The surface this binder covered, on a cyclophilin-like domain-containing protein from Brachybacterium, combined a helix rich in leucine, alanine and valine with neighbouring loops bearing acidic and aromatic side chains. The binder was a 64-residue miniprotein of three helices. Nobody measured binding here; the structures and outcomes were all computed predictions.

Target sequence: MTSPRNGPQVLARRTLLALAVLGVAACGTRTPEGEHDDEEAGPMELTSGREIDDVVVELWKDGGEAALSGIVGVEFDDLLVFPEGTPAERVNEAAGGELLGGKYYQSSTQLFLFRAGGSAVLAAMISSDVFEHEIQNATFGPEVRIVAHGDQQLVTLES

Starting binder: MKLTKEEIKKKVREHFEKHPDAPPEEDYIFINRLIRIYLRQNGIIGDSGEQRKLKAEILEEVLQ

The two are predicted to dock like this:
């Protein structure tokens, strides 16, 4: 007798497996990470966060601080950070448009959503994996800085 | 100090058991933290492909 355990939680867990397995299987060969995340993207586009990643890794090694406003080429008044698995509806609402085409943010990156006037001006996929986990689902102001003690200790964001 | 793949699988199983109603993003926050610790221990930094590969390995076993 099967248990009636096929609820939303079981479907969510199978979605986790599908995202991970399909990413590996679909690759077959090397696939750029960003392209998995926006297969059917809306009118806005996700971009590589390479410039931010480079600064993060440098600070992670050497310590120091850097304002994100000095790294990104756009003016913004807040930054929202979304983890993998965030519902696309929530991300799109924050972006003020259709940024994601699927059901979830499907990337092994974190999404840095820079906004001005409540609408996205840059959506950067951040591959650097050296942040403290507390930045996930957090919101920061326009003076947000990458802050690192260096010596390969975890890095944070501060406003 | 040294997190192993078997320890990650055990912790992920315990997370699913203790939090049967967790939304996907909470599951990923938990799992990705462990994967990132493991990969950093092995000198692998900022490699989304390795993260995805390990995540698939863990989830395939845990969700059987």
């Amino acid at each position: 007798m099967t248990s009636p355990r096929n609820g939303p939680q079981v479907l969510a867990r199978r979605t986790l497996l599908a995202l991970a397995v399909l990413g590996v299987a679909a690759c077959g060969t090397r696939t750029p990470e960003g392209e998995h995340d926006d297969e059917e993207a809306g009118p806005m586009e996700l971009t590589s966060g390479r410039e931010i990643d480079d600064v993060v890794v440098e600070l992670w090694k050497d310590g120091g601080e850097a304002a994100l406003s000095g790294i990104v080429g756009v003016e913004f008044d807040d930054l929202l950070v979304f983890p993998e698995g965030t519902p696309a509806e929530r991300v799109n609402e924050a972006a003020g448009g259709e940024l994601l085409g699927g059901k979830y943010y499907q990337s092994s990156t974190q999404l840095f959503l820079f906004r001005a006037g409540g609408s996205a001006v840059l959506a950067a996929m951040i591959s650097s994996d050296v942040f403290e986990h507390e930045i996930q689902n957090a919101t920061f102001g326009p003076e947000v800085r990458i802050v690192a003690h260096g010596d390969q200790q975890l890095v944070t964001l501060e406003s | 100090m040294k997190l192993t793949k078997e320890e990650i699988k055990k912790k992920v199983r315990e997370h699913f058991e203790k939090h049967p109603d967790a939304p996907p993003e909470e599951d990923y926050i938990f799992i990705n933290r462990l994967i990132r610790i493991y990969l950093r221990q092995n000198g692998i930094i900022g490699d989304s492909g390795e993260q995805r590969k390990l995540k698939a390995e863990i989830l395939e076993e845990v969700l059987q």

Each variant was made from the running best, initially the starting binder, and compared with it. Replaced residues always belong to the binder.

The first variant changed Gly49 to Lys in helix 3 and was predicted to bind far more weakly. Gly49 had no stable contact with the target, yet with lysine the binder could not be placed reliably. The contacts don't explain this, though glycine's small size or backbone freedom may have mattered.

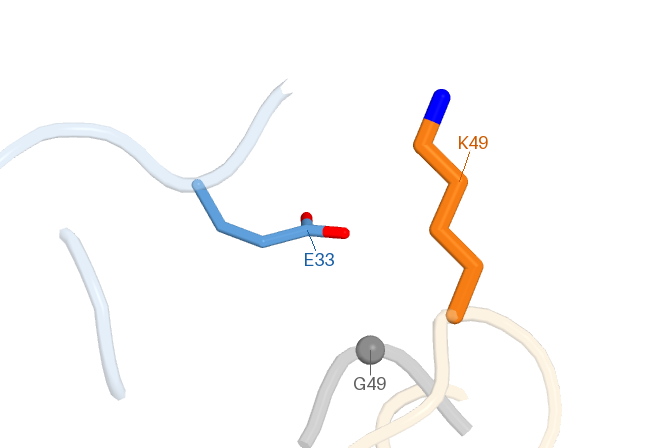
Gly49 to Lys near target Glu33, with the old residue gray, the new one orange and target residues blue. Only one of the repeated predictions is pictured each time, with dashes for its possible hydrogen bonds; a bond that most other predictions lack is treated as absent in the text.

Asp21 to Ser, in a loop, together with Lys53 to Gly, in helix 3, also gave much weaker predicted binding. Asp21 had only grazed target Gln9, and Lys53 had no regular partner. The binding mode became uncertain, perhaps because glycine tends to destabilize a helix.

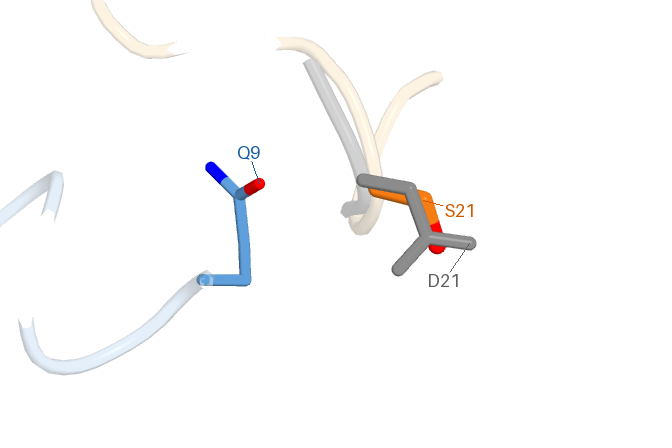
Asp21 to Ser beside target Gln9, overlaid on the earlier pose.

A variant combining Phe16 to His, Ala56 to Leu and Leu63 to Arg was predicted to bind far more weakly. Phe16 in helix 1 had rested against target Arg13 and Leu16, Leu63 against that same arginine, and Ala56 lightly against target Ala20 and Val21. No dependable complex emerged. Lost nonpolar packing, crowding and repulsion between arginines were all plausible causes.

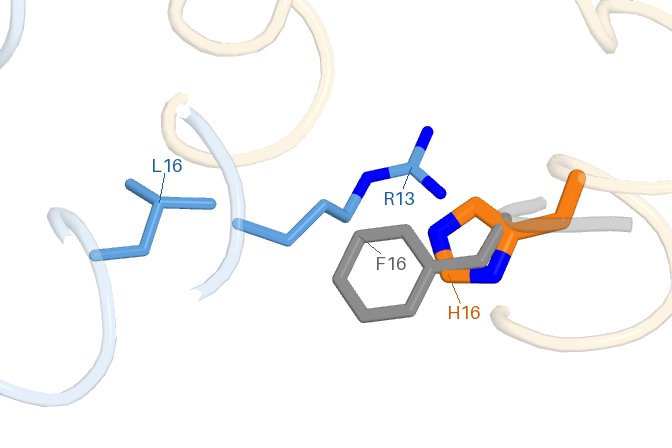
Phe16 to His with target Arg13 and Leu16, overlaid on the earlier pose.

Predicted binding also fell steeply with Phe16 to Gln, Tyr28 to Met and Gln51 to Thr. Tyr28 in helix 2 had spanned the target's helix and a loop, touching Leu16, Leu19, Glu84 and Gly85 and hydrogen bonding to the Leu16 backbone. Gln51 had hydrogen bonded to target Asp129. Removing both aromatic rings and shortening a polar side chain may together have left the binder without a settled position.

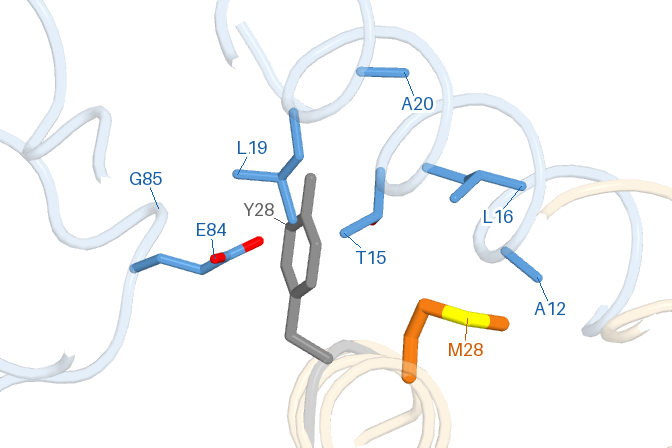
Tyr28 to Met among target Leu16, Leu19, Glu84 and Gly85.

With Arg52 to Leu, Leu59 to Val and Glu60 to Phe, all in helix 3, the binder was predicted to bind much more weakly. The original residues had followed the target helix: Arg52 at its Gly23 and Val24, Leu59 at its Leu16 and Leu17, and Glu60 at its Leu17. Docking became unreliable, suggesting that a greasier face did not substitute for matching shape.

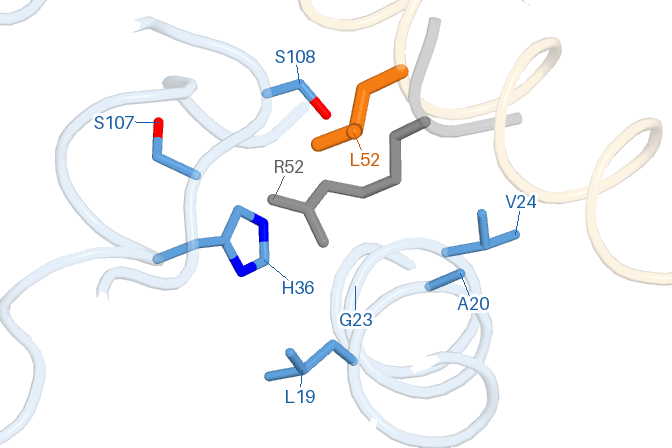
Arg52 to Leu near target Gly23 and Val24, overlaid on the earlier pose.

Glu25 to Arg, Arg52 to Glu and Leu63 to Ile greatly weakened predicted binding. Glu25 in helix 2 had formed a salt bridge with target Arg90, so reversing its charge probably introduced repulsion. However, the other replacements also altered contact residues, and there was no trustworthy complex to inspect.

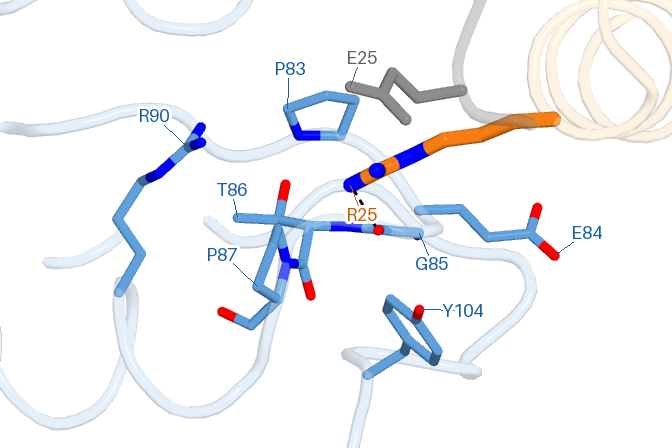
Glu25 to Arg near target Gly85 and Arg90.

His15 to Tyr, Pro24 to Ile and Ile45 to Val gave a variant predicted to bind more tightly, which became the running best. In helix 2, Ile24 kept proline's contact with target Tyr104 and also reached target Leu16. Tyr15 still only brushed target Arg13, and Val45 still lay against target Trp60. Elsewhere, binder Phe16 traded target Leu16 for Leu17, binder Pro20 gained a backbone hydrogen bond to target Arg13, and binder Tyr28 lost its bond to the target backbone. Isoleucine's added nonpolar reach may have helped, but it was not tested alone.

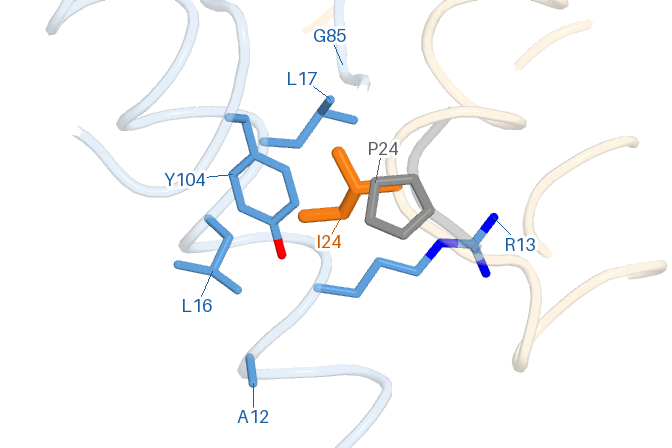
Pro24 to Ile with target Leu16 and Tyr104.

Glu17 to Tyr with Arg40 to Met was predicted to bind more weakly. Position 17 made no lasting contact in either form. Arg40 in helix 2 had hydrogen bonded to the backbone of target Asp129, whereas methionine nestled among target Val57, Trp60, Ser128 and Val130. The binder shifted, and its Ile24 left target Tyr104. The new packing apparently did not repay what was lost.

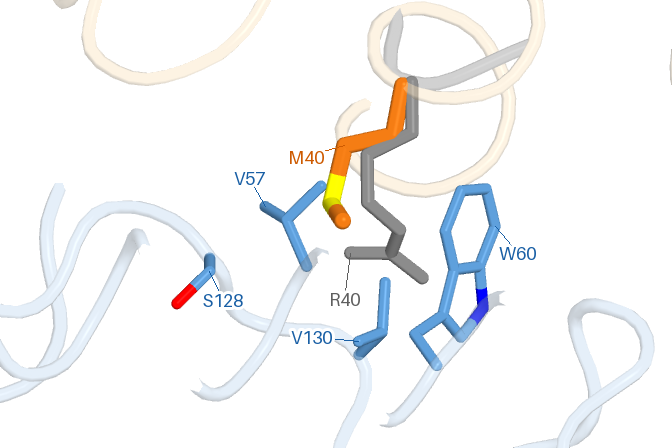
Arg40 to Met among target Val57, Trp60, Ser128 and Val130, with the old binder overlaid on the new pose.

Ile24 to Phe, on its own, made predicted binding far weaker. Isoleucine had fitted against target Leu16 and Tyr104, while phenylalanine left the binder's placement in doubt. Since proline had also been accommodated, the aromatic ring was probably too bulky or poorly shaped for this spot.

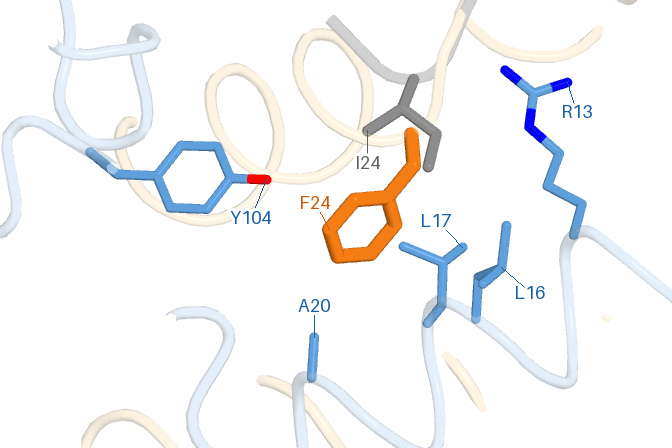
Ile24 to Phe with target Leu16 and Tyr104.

The variant carrying Ile24 to Val, Asp27 to Gln and Arg36 to Ile was predicted to bind much more weakly. These helix 2 replacements shortened the side chain at target Leu16 and Tyr104, removed the charge paired with target Arg13, and put a branched hydrocarbon where arginine had met target Asp129. Any of them might account for the poorly defined complex.

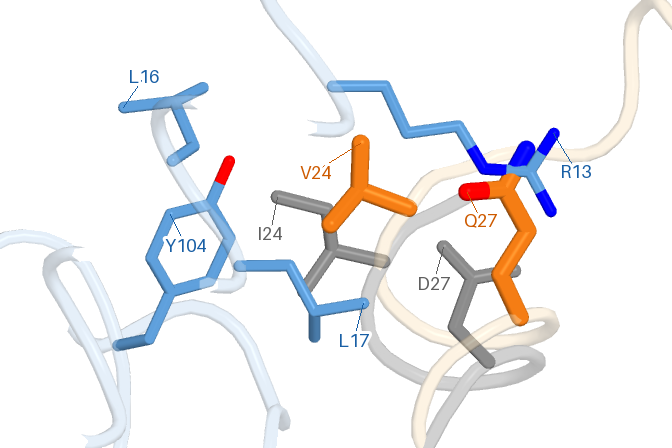
Ile24 to Val and Asp27 to Gln near target Arg13, Leu16 and Tyr104, overlaid on the earlier pose.

Lys18 to Ala, Asp21 to Asn and Tyr28 to Thr likewise brought a large drop in predicted binding. Lys18 and Asp21 had made little or no contact, but Tyr28 had touched target Leu17, Ala20, Glu84 and Gly85. Threonine could hardly span that distance, making it the likeliest reason that no clear binding mode remained.

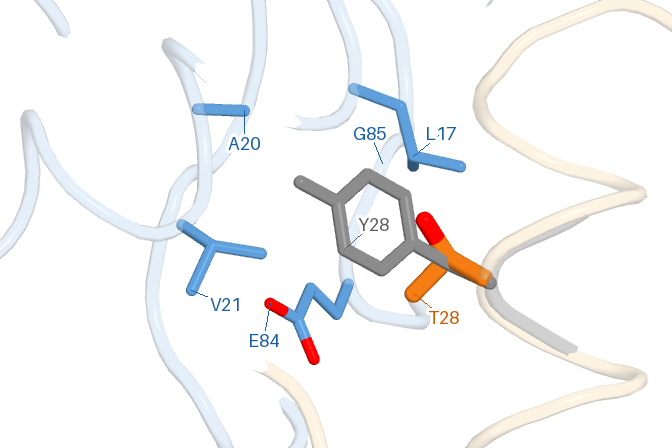
Tyr28 to Thr among target Leu17, Ala20, Glu84 and Gly85, overlaid on the earlier pose.

After Asp27 to Asn, Ile29 to Ser and Arg40 to Lys, the binder was expected to bind far more weakly. Asparagine could not preserve the salt bridge to target Arg13, serine offered little of isoleucine's surface for target Pro83 and His133, and lysine may have fallen short of the target Asp129 backbone. The modelled complex was too uncertain to check these ideas.

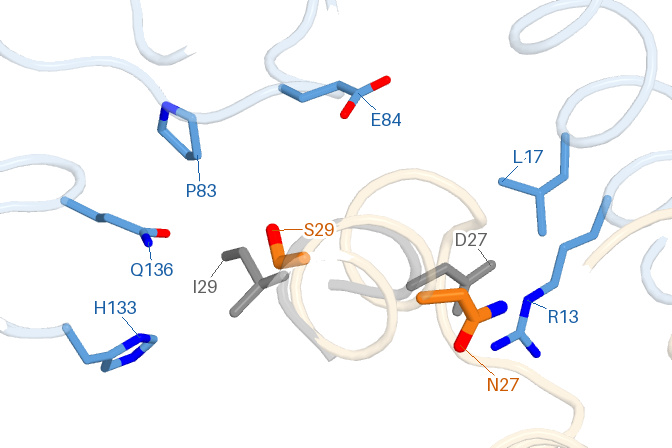
Ile29 to Ser and Asp27 to Asn near target Arg13, Pro83 and His133, overlaid on the earlier pose.

Changing the binder's own Arg13 to Glu, along with Arg40 to Lys and Leu54 to Tyr, sharply weakened predicted binding. Only Arg40 had made a consistent target contact, at the Asp129 backbone. Docking was again unreliable, hinting that arginine's guanidinium group mattered, although position 40 was never changed alone.

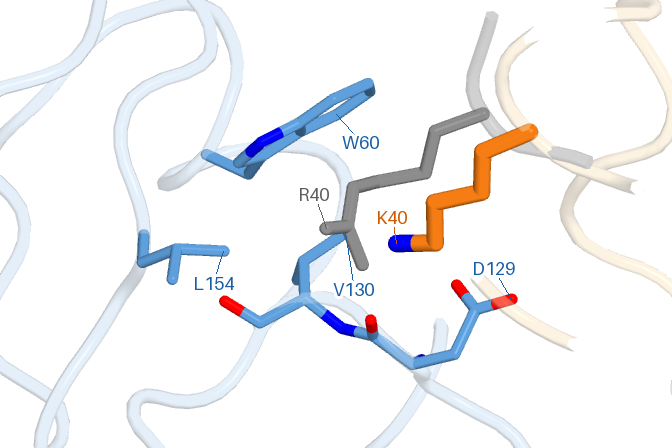
Arg40 to Lys near target Trp60 and Asp129, overlaid on the earlier pose.

The pairing of His19 to Tyr and Arg36 to Ala was predicted to bind far more tightly, and both were carried forward. Loop residue 19 kept its backbone hydrogen bond to target Arg13, and alanine touched target Asp129 as arginine had. The unchanged contacts don't explain the gain. Small, helix-favoring alanine may have eased the fit, but the tyrosine could equally have contributed.

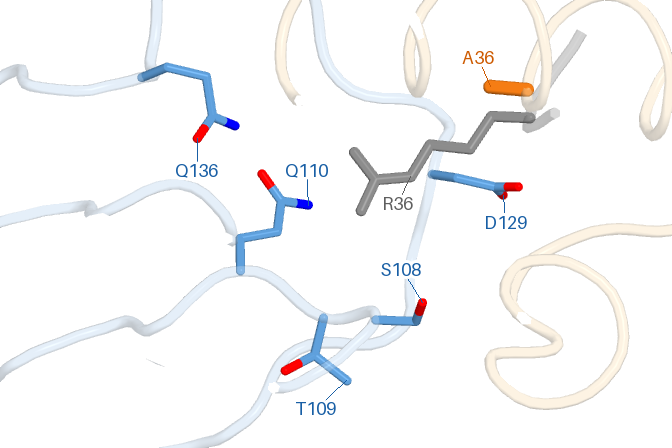
Arg36 to Ala near target Thr109 and Asp129.

Glu60 to Ile alone left the binder predicted to bind much more weakly. Glutamate had only skimmed target Leu17, so lost contact hardly explains why the binder no longer docked convincingly. Its charge or its better helix propensity may have been useful, which would also fit the earlier variant containing phenylalanine here.

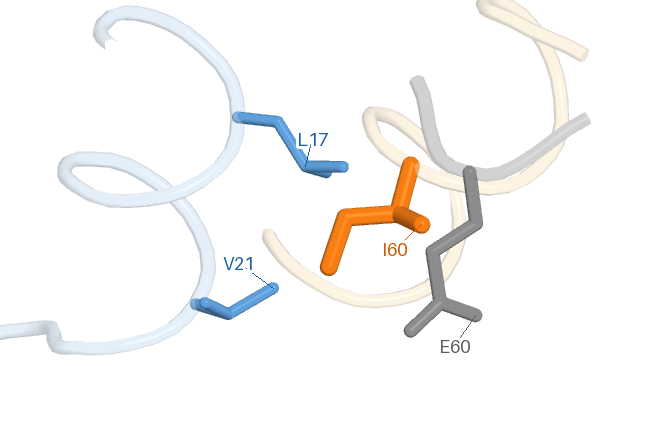
Glu60 to Ile near target Leu17 and Val21, overlaid on the earlier pose.

For Phe16 to Asn, Ala36 to Gln and Arg52 to Gln, the prediction was far weaker binding. The replacements took the aromatic ring away from target Arg13 and Leu16, added bulk beside target Asp129, and shortened the side chain at target Gly23. No credible arrangement resulted, and their effects could not be separated.

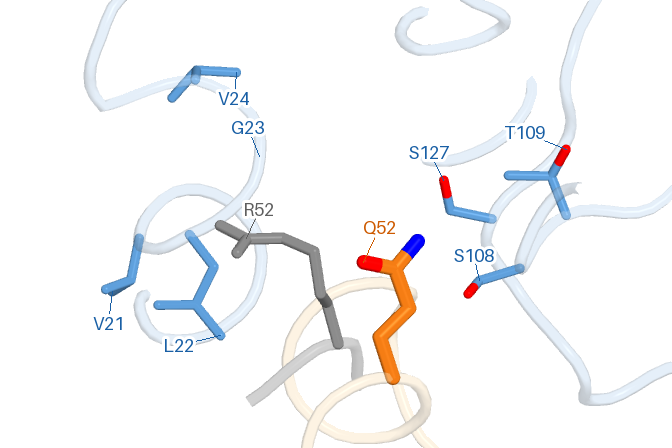
Arg52 to Gln near target Gly23 and Val24.

Phe16 to Tyr, Arg33 to Lys and Lys55 to Leu were together predicted to make the binder bind far more weakly. Lys55 in helix 3 had formed a salt bridge with target Glu84 and a hydrogen bond with target Ser108, neither possible for leucine. That seemed the likeliest source of the uncertain docking, since the other replacements were conservative and Arg33 had scarcely reached target His133.

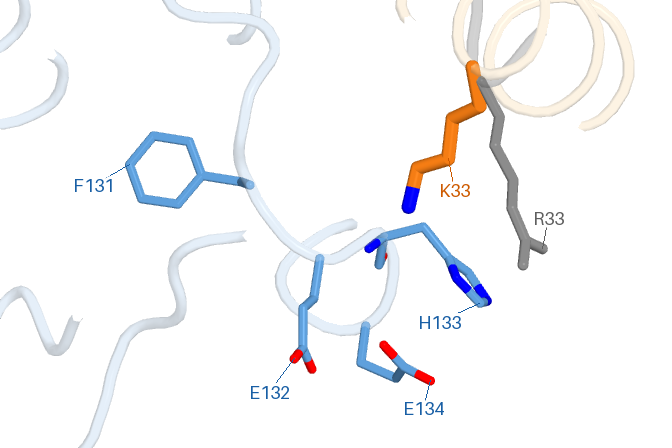
Arg33 to Lys near target His133, overlaid on the earlier pose.

With Ile44 to Val, the variant was predicted to bind more tightly and became the running best. Neither side chain held a contact with the target, so the effect was presumably indirect, perhaps through the loop carrying binder Val45 and Gly46.

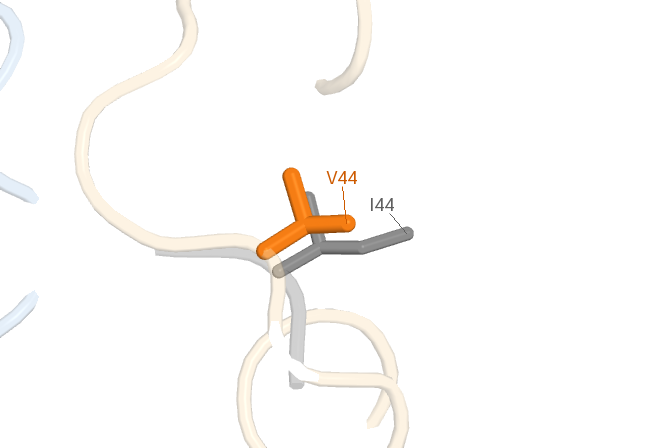
Ile44 to Val, with no target residue close enough to draw.

That variant was the best overall, predicted to bind far more tightly than the start. It carried His15 to Tyr, His19 to Tyr, Pro24 to Ile, Arg36 to Ala, Ile44 to Val and Ile45 to Val.

Final binder: MKLTKEEIKKKVREYFEKYPDAPIEEDYIFINRLIAIYLRQNGVVGDSGEQRKLKAEILEEVLQ

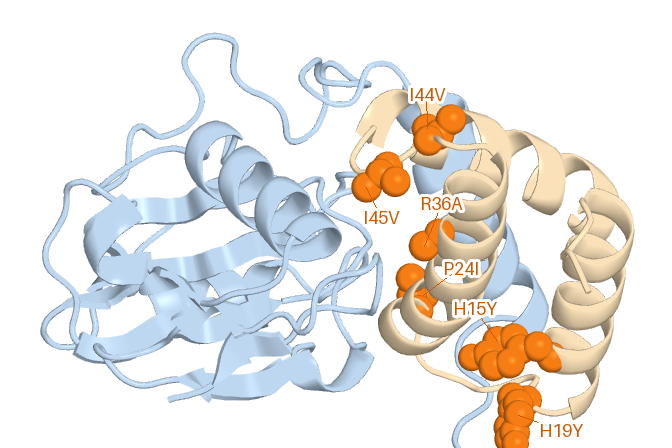
The final complex, with the target pale blue, the binder pale orange and side chains that differ from the start as orange spheres.

Along the target helix, the predictions favored well-fitted nonpolar side chains: binder Phe16, Ala56, Leu59 and Leu63, with Tyr28 bridging to the target's Glu84 loop. They also favored a medium aliphatic residue at binder position 24 against target Tyr104, Ile29 against target Pro83, and Val45 against target Trp60.

Around that packing, the favored design matched charges and hydrogen bonds. Binder Glu25 paired with target Arg90, while binder Lys55 and Asn32 engaged target Glu84. Target Asp129 was held by binder Arg40, Gln51 and the Gly46 backbone, with a small alanine at binder position 36 beside it.

The clearest things to avoid, each tested alone, were phenylalanine at binder position 24, lysine at 49 and isoleucine at 60. The predictions also disfavored variants that replaced binder Phe16, Tyr28 or Arg40, or removed the native charge at 25, 27 or 55, though that evidence came only from combined replacements.